Reshaping a nanobody against a putative bacterial zinc protease

The target was a protein from Pseudomonadota annotated as containing a putative ATP-dependent zinc protease domain. Its site consisted mostly of strands bearing charged and hydrophobic side chains, with a helical patch alongside.

Target sequence: MLVVGWQERVDLPLLGLTNLKAKIDTGARTSALHATEIVTFERDGMPWVHFHTRFDDDARDTDVECPILERRDVKNTSGIPETRIVIRTKLRIASRLWRIDLSLTERSEMKFRMIVGRTALRRHSILVNPSKRNLTTPTSAGAPDRKRTAT

Starting nanobody: QVQLVESGGGLVQAGGSLRLSCAASGATFGLHYMTWFRQAPGKEREFVAAVFKDGSSTTYLPSVKGRFTISRDNAKNTVYLQMSSLKPEDTAVYYCGGLERIPDRENIVGRYWGQGTQVTVSS

Computed backbone of the complex, before any changes:
């Protein structure tokens, strides 16, 4: 049983993203990542996506290529077609690492660039405490010991 | 060492046309994805268009779709942006960008930028 707050620091290691500020949102079915420059292409007969993503907190950005799990065309409220792309990647919260489905959105206005949704939480014995945040952030009071007797 | 050099900017009247070029050197086998971005004064850098190495996939900023055409000549390692029906709001510095695969990284690619070329559209 892992208890998380409504906000946590998480990693998406395959995307090169660490210490991501994420909203833990049981009201959202599918996890979402804010991304720009979402461009689809074909590789060896399979659908792939490129996207760019960045984080205000650490000023990091990255460009990613990966297979598309699901592609869905929708219209936004302005009547302009847009593609909703879902990928599969790995999420780390604390010491736990597992596969999730992750939708890509082009909206840059969200306070949280990462949302962890219900389907990422349900099978991993995770409880959300809506009154707390950053429950899984390790205590950094001691620097790592250079000696190899600490474990 | 990847180097990207843009050219073809200038002053043009509204409704006019320009063709931008971006020559890539130093990583010809690595640049599978070439882009154009633009930045107007006081605004953030904005994606304009992209083309993949095989030329089969292109994408555009919605406001330029139908007016701008991106293309590439892989033999010359050059990407082009043909701009037509230009509007004053297209005034910006236009930047060429490129992506290179990093052999030891599973999903992460490296990004390169040119120095930019000014496009000014007068009314």
């Amino acid at each position: 049983m892992l208890v998380v707050g409504w906000q946590e620091r998480v990693d998406l290691p395959l995307l090169g993203l660490t210490n991501l500020k994420a909203k833990i949102d049981t009201g959202a079915r599918t996890s979402a990542l804010h991304a720009t420059e979402i461009v689809t292409f074909e590789r060896d007969g399979m659908p792939w996506v490129h996207f760019h993503t960045r984080f205000d907190d650490d000023a990091r950005d990255t460009d990613v290529e990966c297979p598309i799990l699901e592609r869905r065309d929708v219209k936004n409220t302005s009547g302009i077609p847009e593609t909703r792309i879902v990928i599969r990647t790995k999420l780390r919260i604390a010491s736990r690492l597992w596969r999730i489905d992750l939708s890509l959105t082009e909206r840059s206005e969200m306070k949280f660039r990462m949302i962890v949704g219900r389907t990422a939480l349900r099978r991993h014995s995770i409880l959300v405490n809506p009154s707390k945040r950053n429950l899984t952030t390790p205590t950094s009071a001691g620097a790592p010991d250079r000696k190899r007797t600490a474990t | 060492q990847v180097q990207l050099v843009e050219s073809g900017g200038g002053l043009v009247q509204a409704g006019g046309s320009l063709r931008l070029s971006c020559a890539a050197s130093g990583a010809t086998f690595g640049l599978h994805y070439m882009t154009w971005f633009r930045q107007a004064p006081g605004k953030e850098r904005e994606f304009v268009a992209a083309v993949f190495k095989d030329g089969s996939s292109t994408t555009y900023l919605p406001s330029v779709k139908g007016r701008f055409t991106i293309s590439r000549d892989n033999a010359k390692n050059t990407v082009y942006l043909q701009m037509s029906s230009l509007k004053p709001e297209d005034t910006a510095v236009y930047y060429c960008g490129g992506l290179e695969r990093i052999p030891d990284r599973e999903n992460i690619v490296g990004r390169y930028w040119g120095q930019g070329t000014q496009v000014t559209v007068s009314s």

Residues are numbered sequentially along each chain, not by an antibody scheme. Nothing was measured: all structures and changes in binding were computed. Each design was made from, and compared with, the best so far, called the incumbent. Substitutions always refer to the nanobody.

The first design was Y33M+F52Q+I108V. Tyr33 in CDR1 had packed against the target's His50, Phe52 in CDR2 against Val39 and Phe41, and Ile108 in CDR3 against Leu15 and Gly16. Predicted affinity rose sharply, making this the incumbent. Met33 and Gln52 both met Phe41, Val108 retained Leu15, and framework Arg45 gained a salt bridge to the target's Glu37. Slimmer side chains may have let the surfaces settle together, though no substitution could be credited individually.

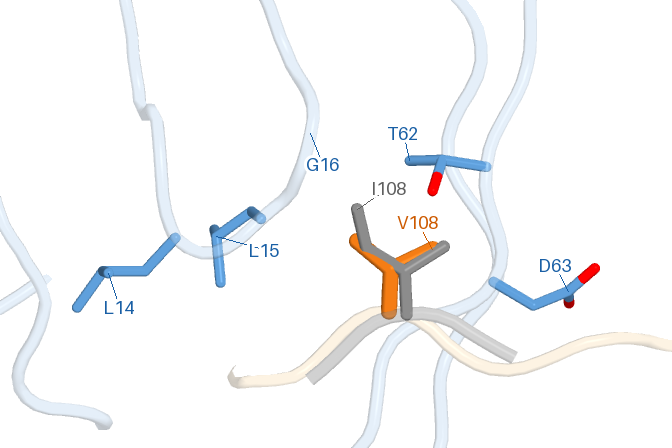
I108V near target Leu15 and Gly16, with the old side chain gray, the new one orange and target residues blue. The close-ups each come from a single predicted structure, whose polar contacts are dashed; the discussion ignores those that don't recur across predictions.

V108R+V109I+R111Y altered CDR3. Val108 had touched the target's Leu15, Val109 had paired backbones with Asp63, and Arg111 had formed salt bridges with Glu37 and Asp63. The design ranked far worse and could not be docked reliably. Removing a positive charge from between acidic residues was a plausible cause.

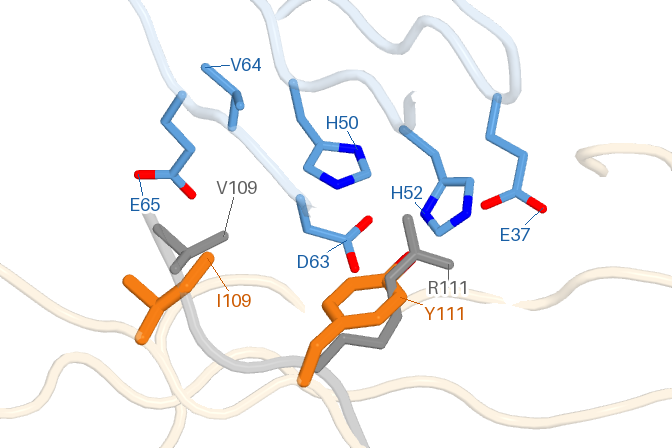
V109I+R111Y overlaid on the incumbent's pose, near target Glu37, Asp63 and Glu65.

Next came I102T+E106A+N107F, also in CDR3. Ile102 had no lasting contact, Glu106 rested on the target's Leu14, and Asn107 touched Leu14 and Cys66 while hydrogen-bonding to the Glu65 backbone. Predicted affinity fell steeply. With no dependable pose, the responsible change was unclear.

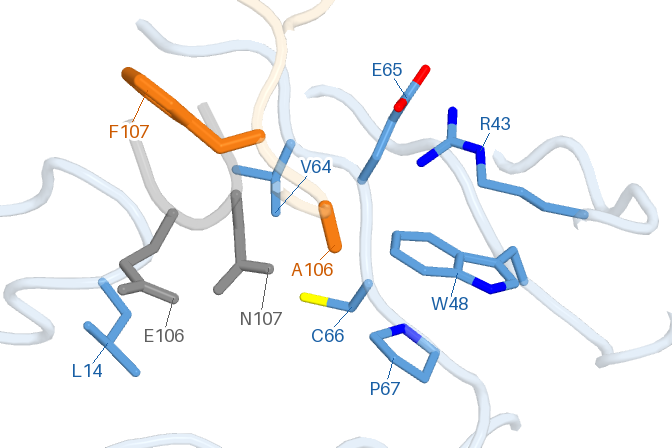
N107F+E106A overlaid on the incumbent's pose, near target Leu14, Glu65 and Cys66.

A50E changed a CDR2 alanine that only grazed the target's Val39. It was expected to reduce affinity greatly, and no convincing complex emerged. A larger, charged side chain was probably hard to accommodate beside this hydrophobic surface.

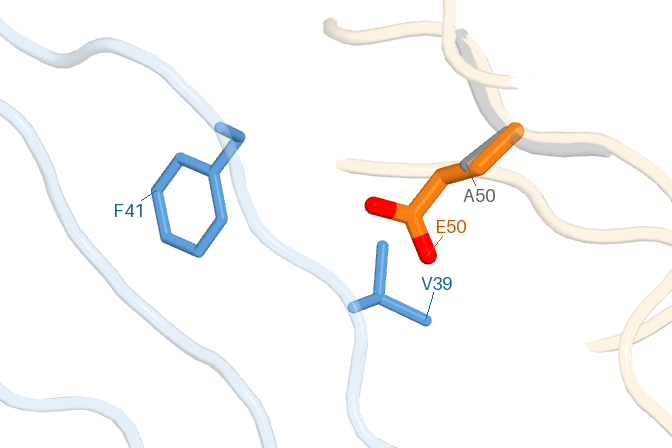
A50E overlaid on the incumbent's pose, near target Val39 and Phe41.

M33R+Q52F+V108I put arginine at position 33 and restored two starting residues. Met33 and Gln52 had shared the target's Phe41, while Val108 lay on Leu15. The result ranked far worse, its placement uncertain. A charge near Phe41 may have been costly, but the reversions could also have contributed.

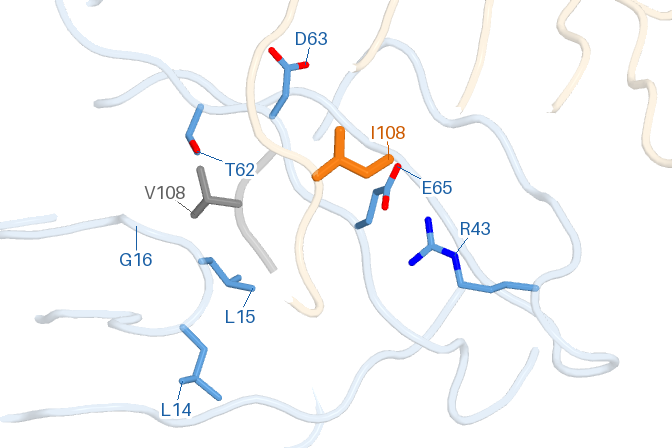
V108I overlaid on the incumbent's pose, near target Leu14, Leu15 and Gly16.

L99F replaced a CDR3 leucine that leaned on the target's His50. Predicted affinity rose, and the design became the incumbent. Phe99 reached Asp63 as well as His50, and Met33 also met His50, although Asn107 lost touch with Cys66. The broad ring likely covered this part of the strand surface more fully.

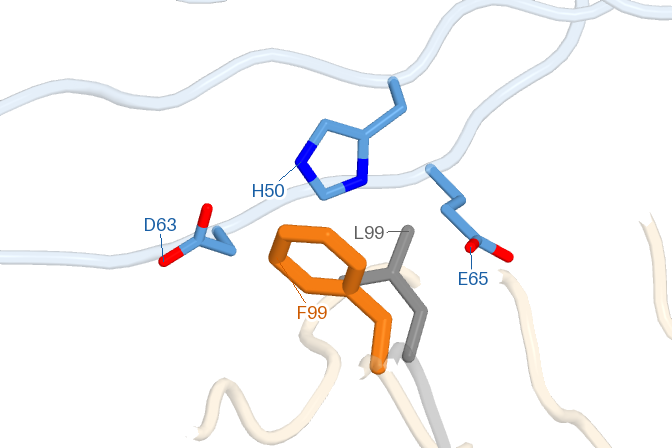
L99F near target His50, Asp63 and Glu65.

T59F+N107H+R111L touched three hydrogen-bonding residues. Thr59 in CDR2 had bonded to the backbone of the target's Thr40, Asn107 to that of Glu65, and Arg111 to His52, alongside its salt bridges. A large drop in predicted affinity followed, with no trustworthy pose. Neither phenylalanine nor leucine could supply the polar interactions it replaced, which may explain the loss.

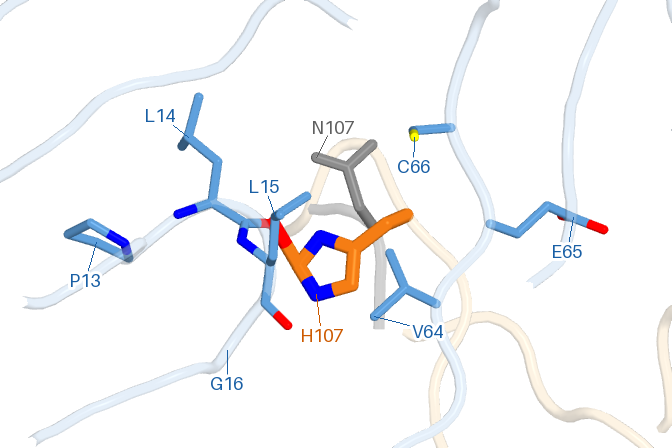
N107H near target Leu14, Glu65 and Cys66.

In F99L+R105D+R111M, the outgoing Phe99 had covered the target's His50 and Asp63, Arg105 in CDR3 had brushed Gly16, and Arg111 had bridged Glu37 and Asp63. This ranked far worse and yielded no reliable complex. Besides surrendering the helpful ring, it made CDR3 more negative, probably a poor match for an acidic site.

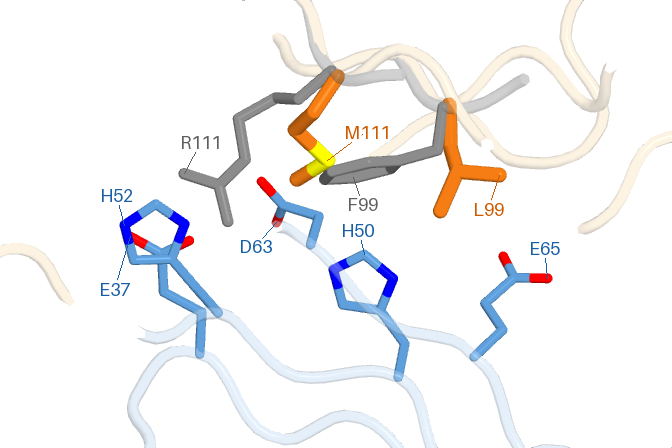
R111M+F99L overlaid on the incumbent's pose, near target Glu37, His50 and Asp63.

V108Y exchanged the valine resting on the target's Leu15 for tyrosine. Predicted affinity dropped heavily, and the binding mode became uncertain. The position seemed to lack room for a large ring.

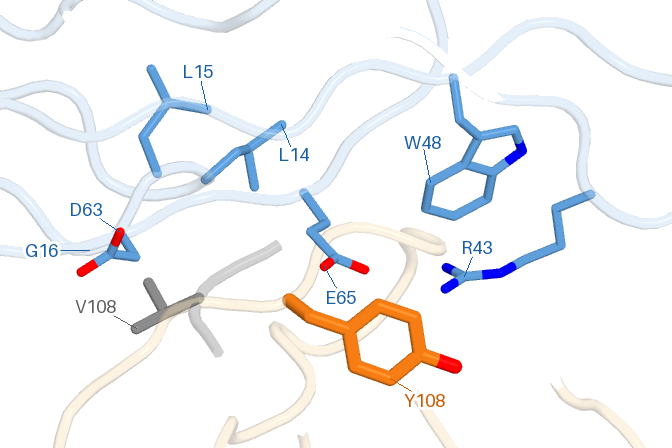
V108Y near target Leu14, Leu15 and Gly16.

F99L+E106G+N107G involved Phe99, on the target's His50 and Asp63, and Glu106 and Asn107, both on Leu14, with Asn107 also bonded to the Glu65 backbone. It ranked worse. Leu99 kept only His50, Gly106 scarcely reached Leu14, and Gly107 made backbone hydrogen bonds with Leu14 and Glu65. Backbone pairing thus survived without a side chain, but reduced packing or a looser loop may have outweighed it.

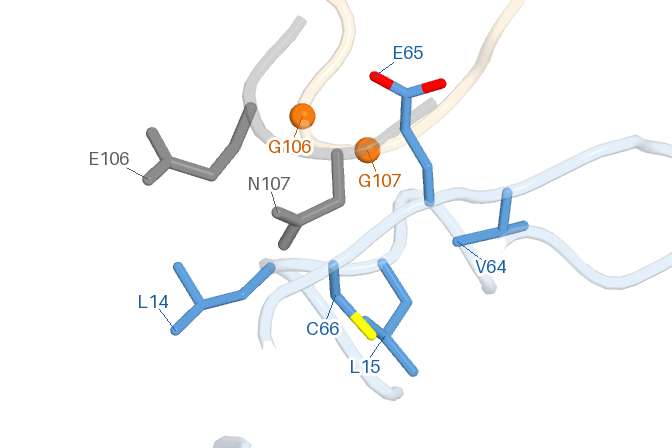
N107G+E106G near target Leu14, Glu65 and Cys66.

Q52Y+S57K+R105T followed. Gln52 had packed on the target's Phe41, Ser57 in CDR2 had skimmed Phe41 and Glu42, and Arg105 had just reached Gly16. The combination was expected to reduce affinity severely and gave no credible pose. Crowding around Phe41 was possible, but the contacts did not settle the cause.

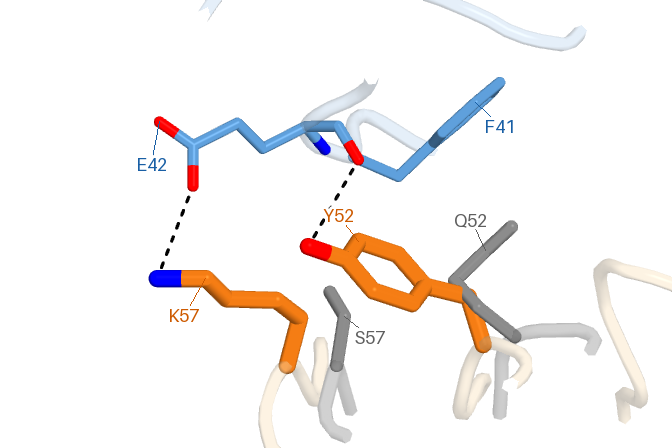
Q52Y+S57K near target Phe41 and Glu42.

S57G+F99L+N107F changed Ser57, lightly touching the target's Phe41 and Glu42, Phe99, on His50 and Asp63, and Asn107, against Leu14 and the Glu65 backbone. Predicted affinity fell. Gly57 only grazed Glu42, and Leu99 traded Asp63 for Glu65. Phe107 kept the backbone pairing and spread across Leu14, Glu65, Cys66 and Pro67. A ring therefore fitted at 107, and the decline may have come from giving up Phe99.

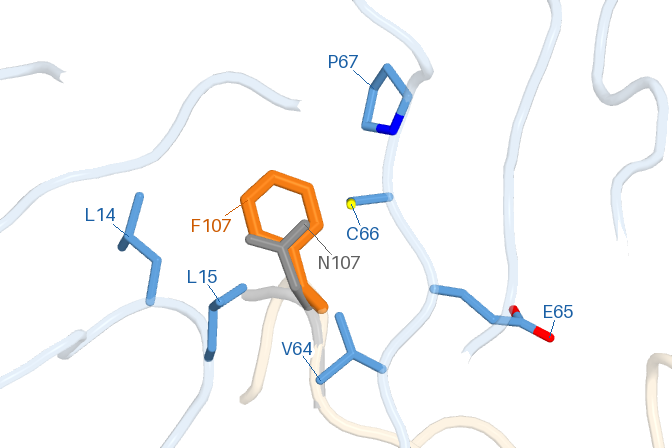
N107F near target Leu14, Glu65, Cys66 and Pro67.

R111Y alone replaced the arginine that engaged the target's Glu37, Asp63 and His52. The design ranked far worse and had no well-defined pose. Tyrosine can pack and hydrogen-bond but cannot form those salt bridges, so charge was probably essential, consistent with every earlier replacement of Arg111.

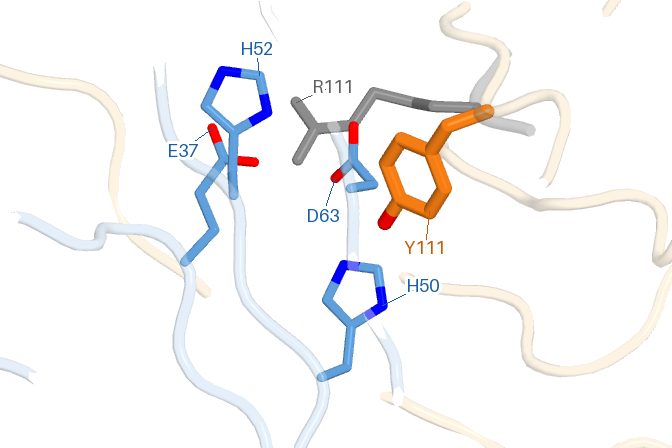
R111Y overlaid on the incumbent's pose, near target Glu37, His52 and Asp63.

N107W+V109R+G110K rewrote part of CDR3. Asn107 had contacted the target's Leu14 and Glu65, Val109 had lain against Asp63 and Glu65, and Gly110 had no persistent partner. The set was expected to enhance affinity and took over as incumbent. Trp107 spanned Leu14, Leu15, Glu65, Cys66, Pro67 and Thr89, while Arg109 added a salt bridge to Glu65, despite lying near the target's like-charged Arg43. Both kept their backbone hydrogen bonds, and Lys110 found no stable contact. Wider packing and complementary charge were likely contributors, though their shares were unknown.

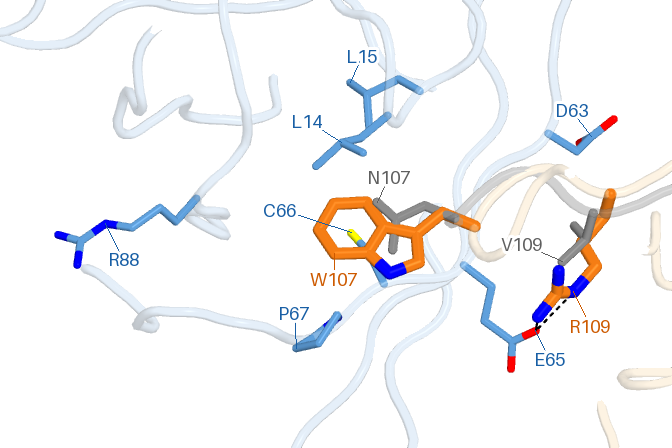
N107W+V109R near target Leu14, Leu15, Asp63, Glu65 and Pro67.

Q52F+V108G+R109T acted on Gln52, beside the target's Phe41, Val108, on Leu15, and Arg109, salt-bridged to Glu65. Predicted affinity fell a long way, and the pose shifted. Phe52 still met Phe41, but Gly108 left Leu15 and only brushed Asp63. Thr109 hydrogen-bonded to His50 and the Asp63 backbone, while the nanobody's Arg101 took up Glu65 and approached Arg43. These new interactions apparently did not compensate for the lost ones.

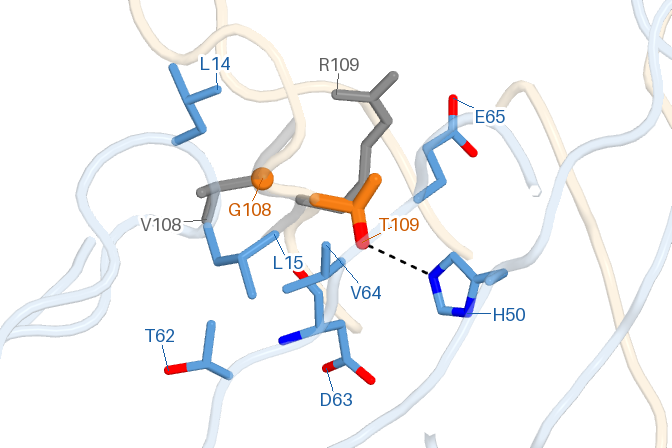
R109T+V108G near target Leu15, His50, Asp63 and Glu65.

Q52V shortened the glutamine packed against the target's Phe41. It ranked worse. Val52 still touched Phe41, so the contacts offered no clear explanation; glutamine's reach or polarity may have mattered.

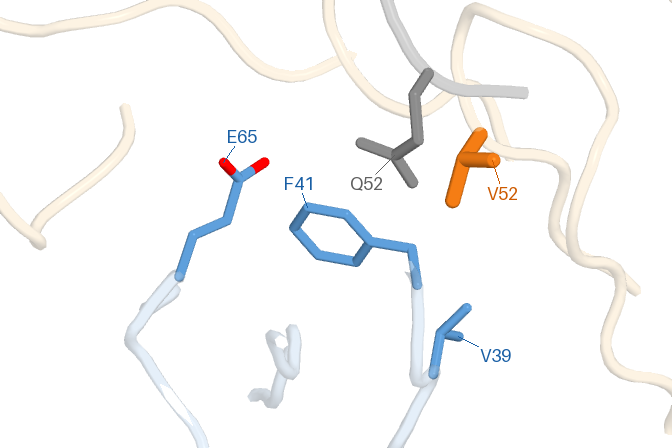
Q52V near target Val39 and Phe41.

M33P replaced the methionine that by then lay on the target's Val39 and His50. Predicted affinity declined sharply. Pro33 lost both partners and merely grazed Glu65. Nearby, framework Phe47 moved from the target's Val39 to Glu37, Gln52 picked up Val39, and Ser57 replaced Thr59 in bonding to the Thr40 backbone. Proline was probably too short and rigid to stand in for methionine.

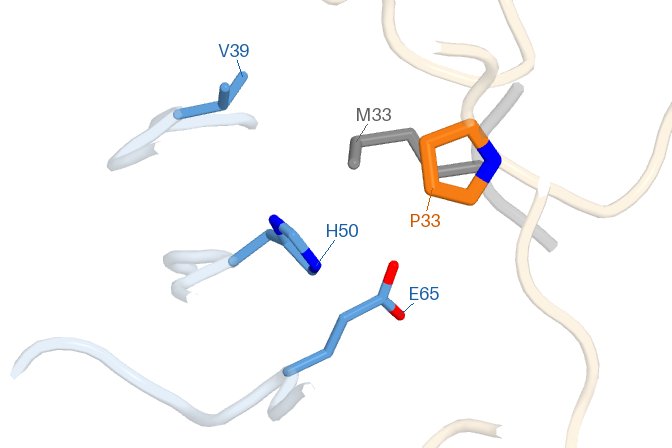
M33P near target Val39, His50 and Glu65.

R105Y+W107S+V108N changed Arg105, just touching the target's Gly16, Trp107, stretched from Leu14 to Thr89, and Val108, on Leu15. The design ranked far worse and could not be placed with confidence. Small polar side chains at 107 and 108 presumably left the hydrophobic patch poorly covered.

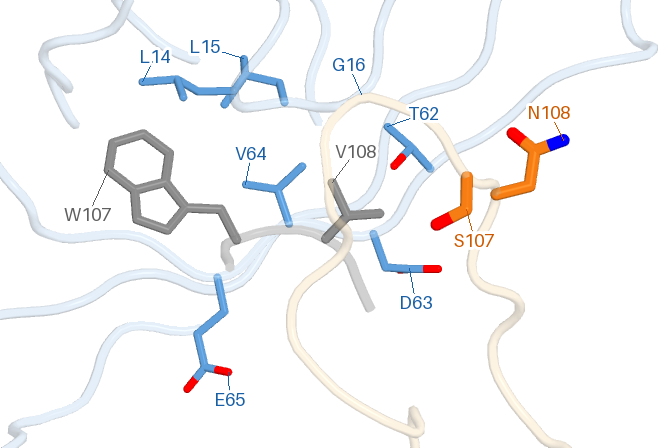
W107S+V108N overlaid on the incumbent's pose, near target Leu14, Leu15 and Glu65.

The best design overall carried Y33M+F52Q+L99F+N107W+I108V+V109R+G110K. It ranked far better than the start, with a confidently predicted interface.

Final nanobody: QVQLVESGGGLVQAGGSLRLSCAASGATFGLHMMTWFRQAPGKEREFVAAVQKDGSSTTYLPSVKGRFTISRDNAKNTVYLQMSSLKPEDTAVYYCGGFERIPDREWVRKRYWGQGTQVTVSS

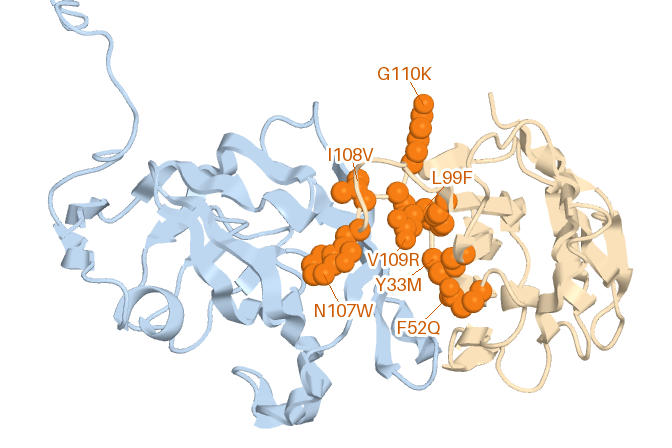
The final complex, with the target pale blue, the nanobody pale orange and side chains differing from the start as orange spheres.

Against this target, the predictions favored a CDR3 that paired backbones with Asp63 and Glu65 and answered the acidic surface with positive charge. Arg111, between the target's Glu37 and Asp63, had the clearest support, joined in the best design by Arg109 on Glu65 and framework Arg45 on Glu37. They also favored an aromatic ring at 99 over the target's His50 and a compact hydrophobic residue at 108 on Leu15. A broad ring at 107, covering Leu14 and Pro67, was favored only as part of a combination.

Around the target's Val39, Phe41 and His50, the preferred arrangement was flexible methionine at 33, glutamine at 52 and small alanine at 50, with Thr59 bonded to the Thr40 backbone. The changes to avoid, by these predictions, were removing the charge at 111 or placing a large ring at 108, an acid at 50, proline at 33 or valine at 52.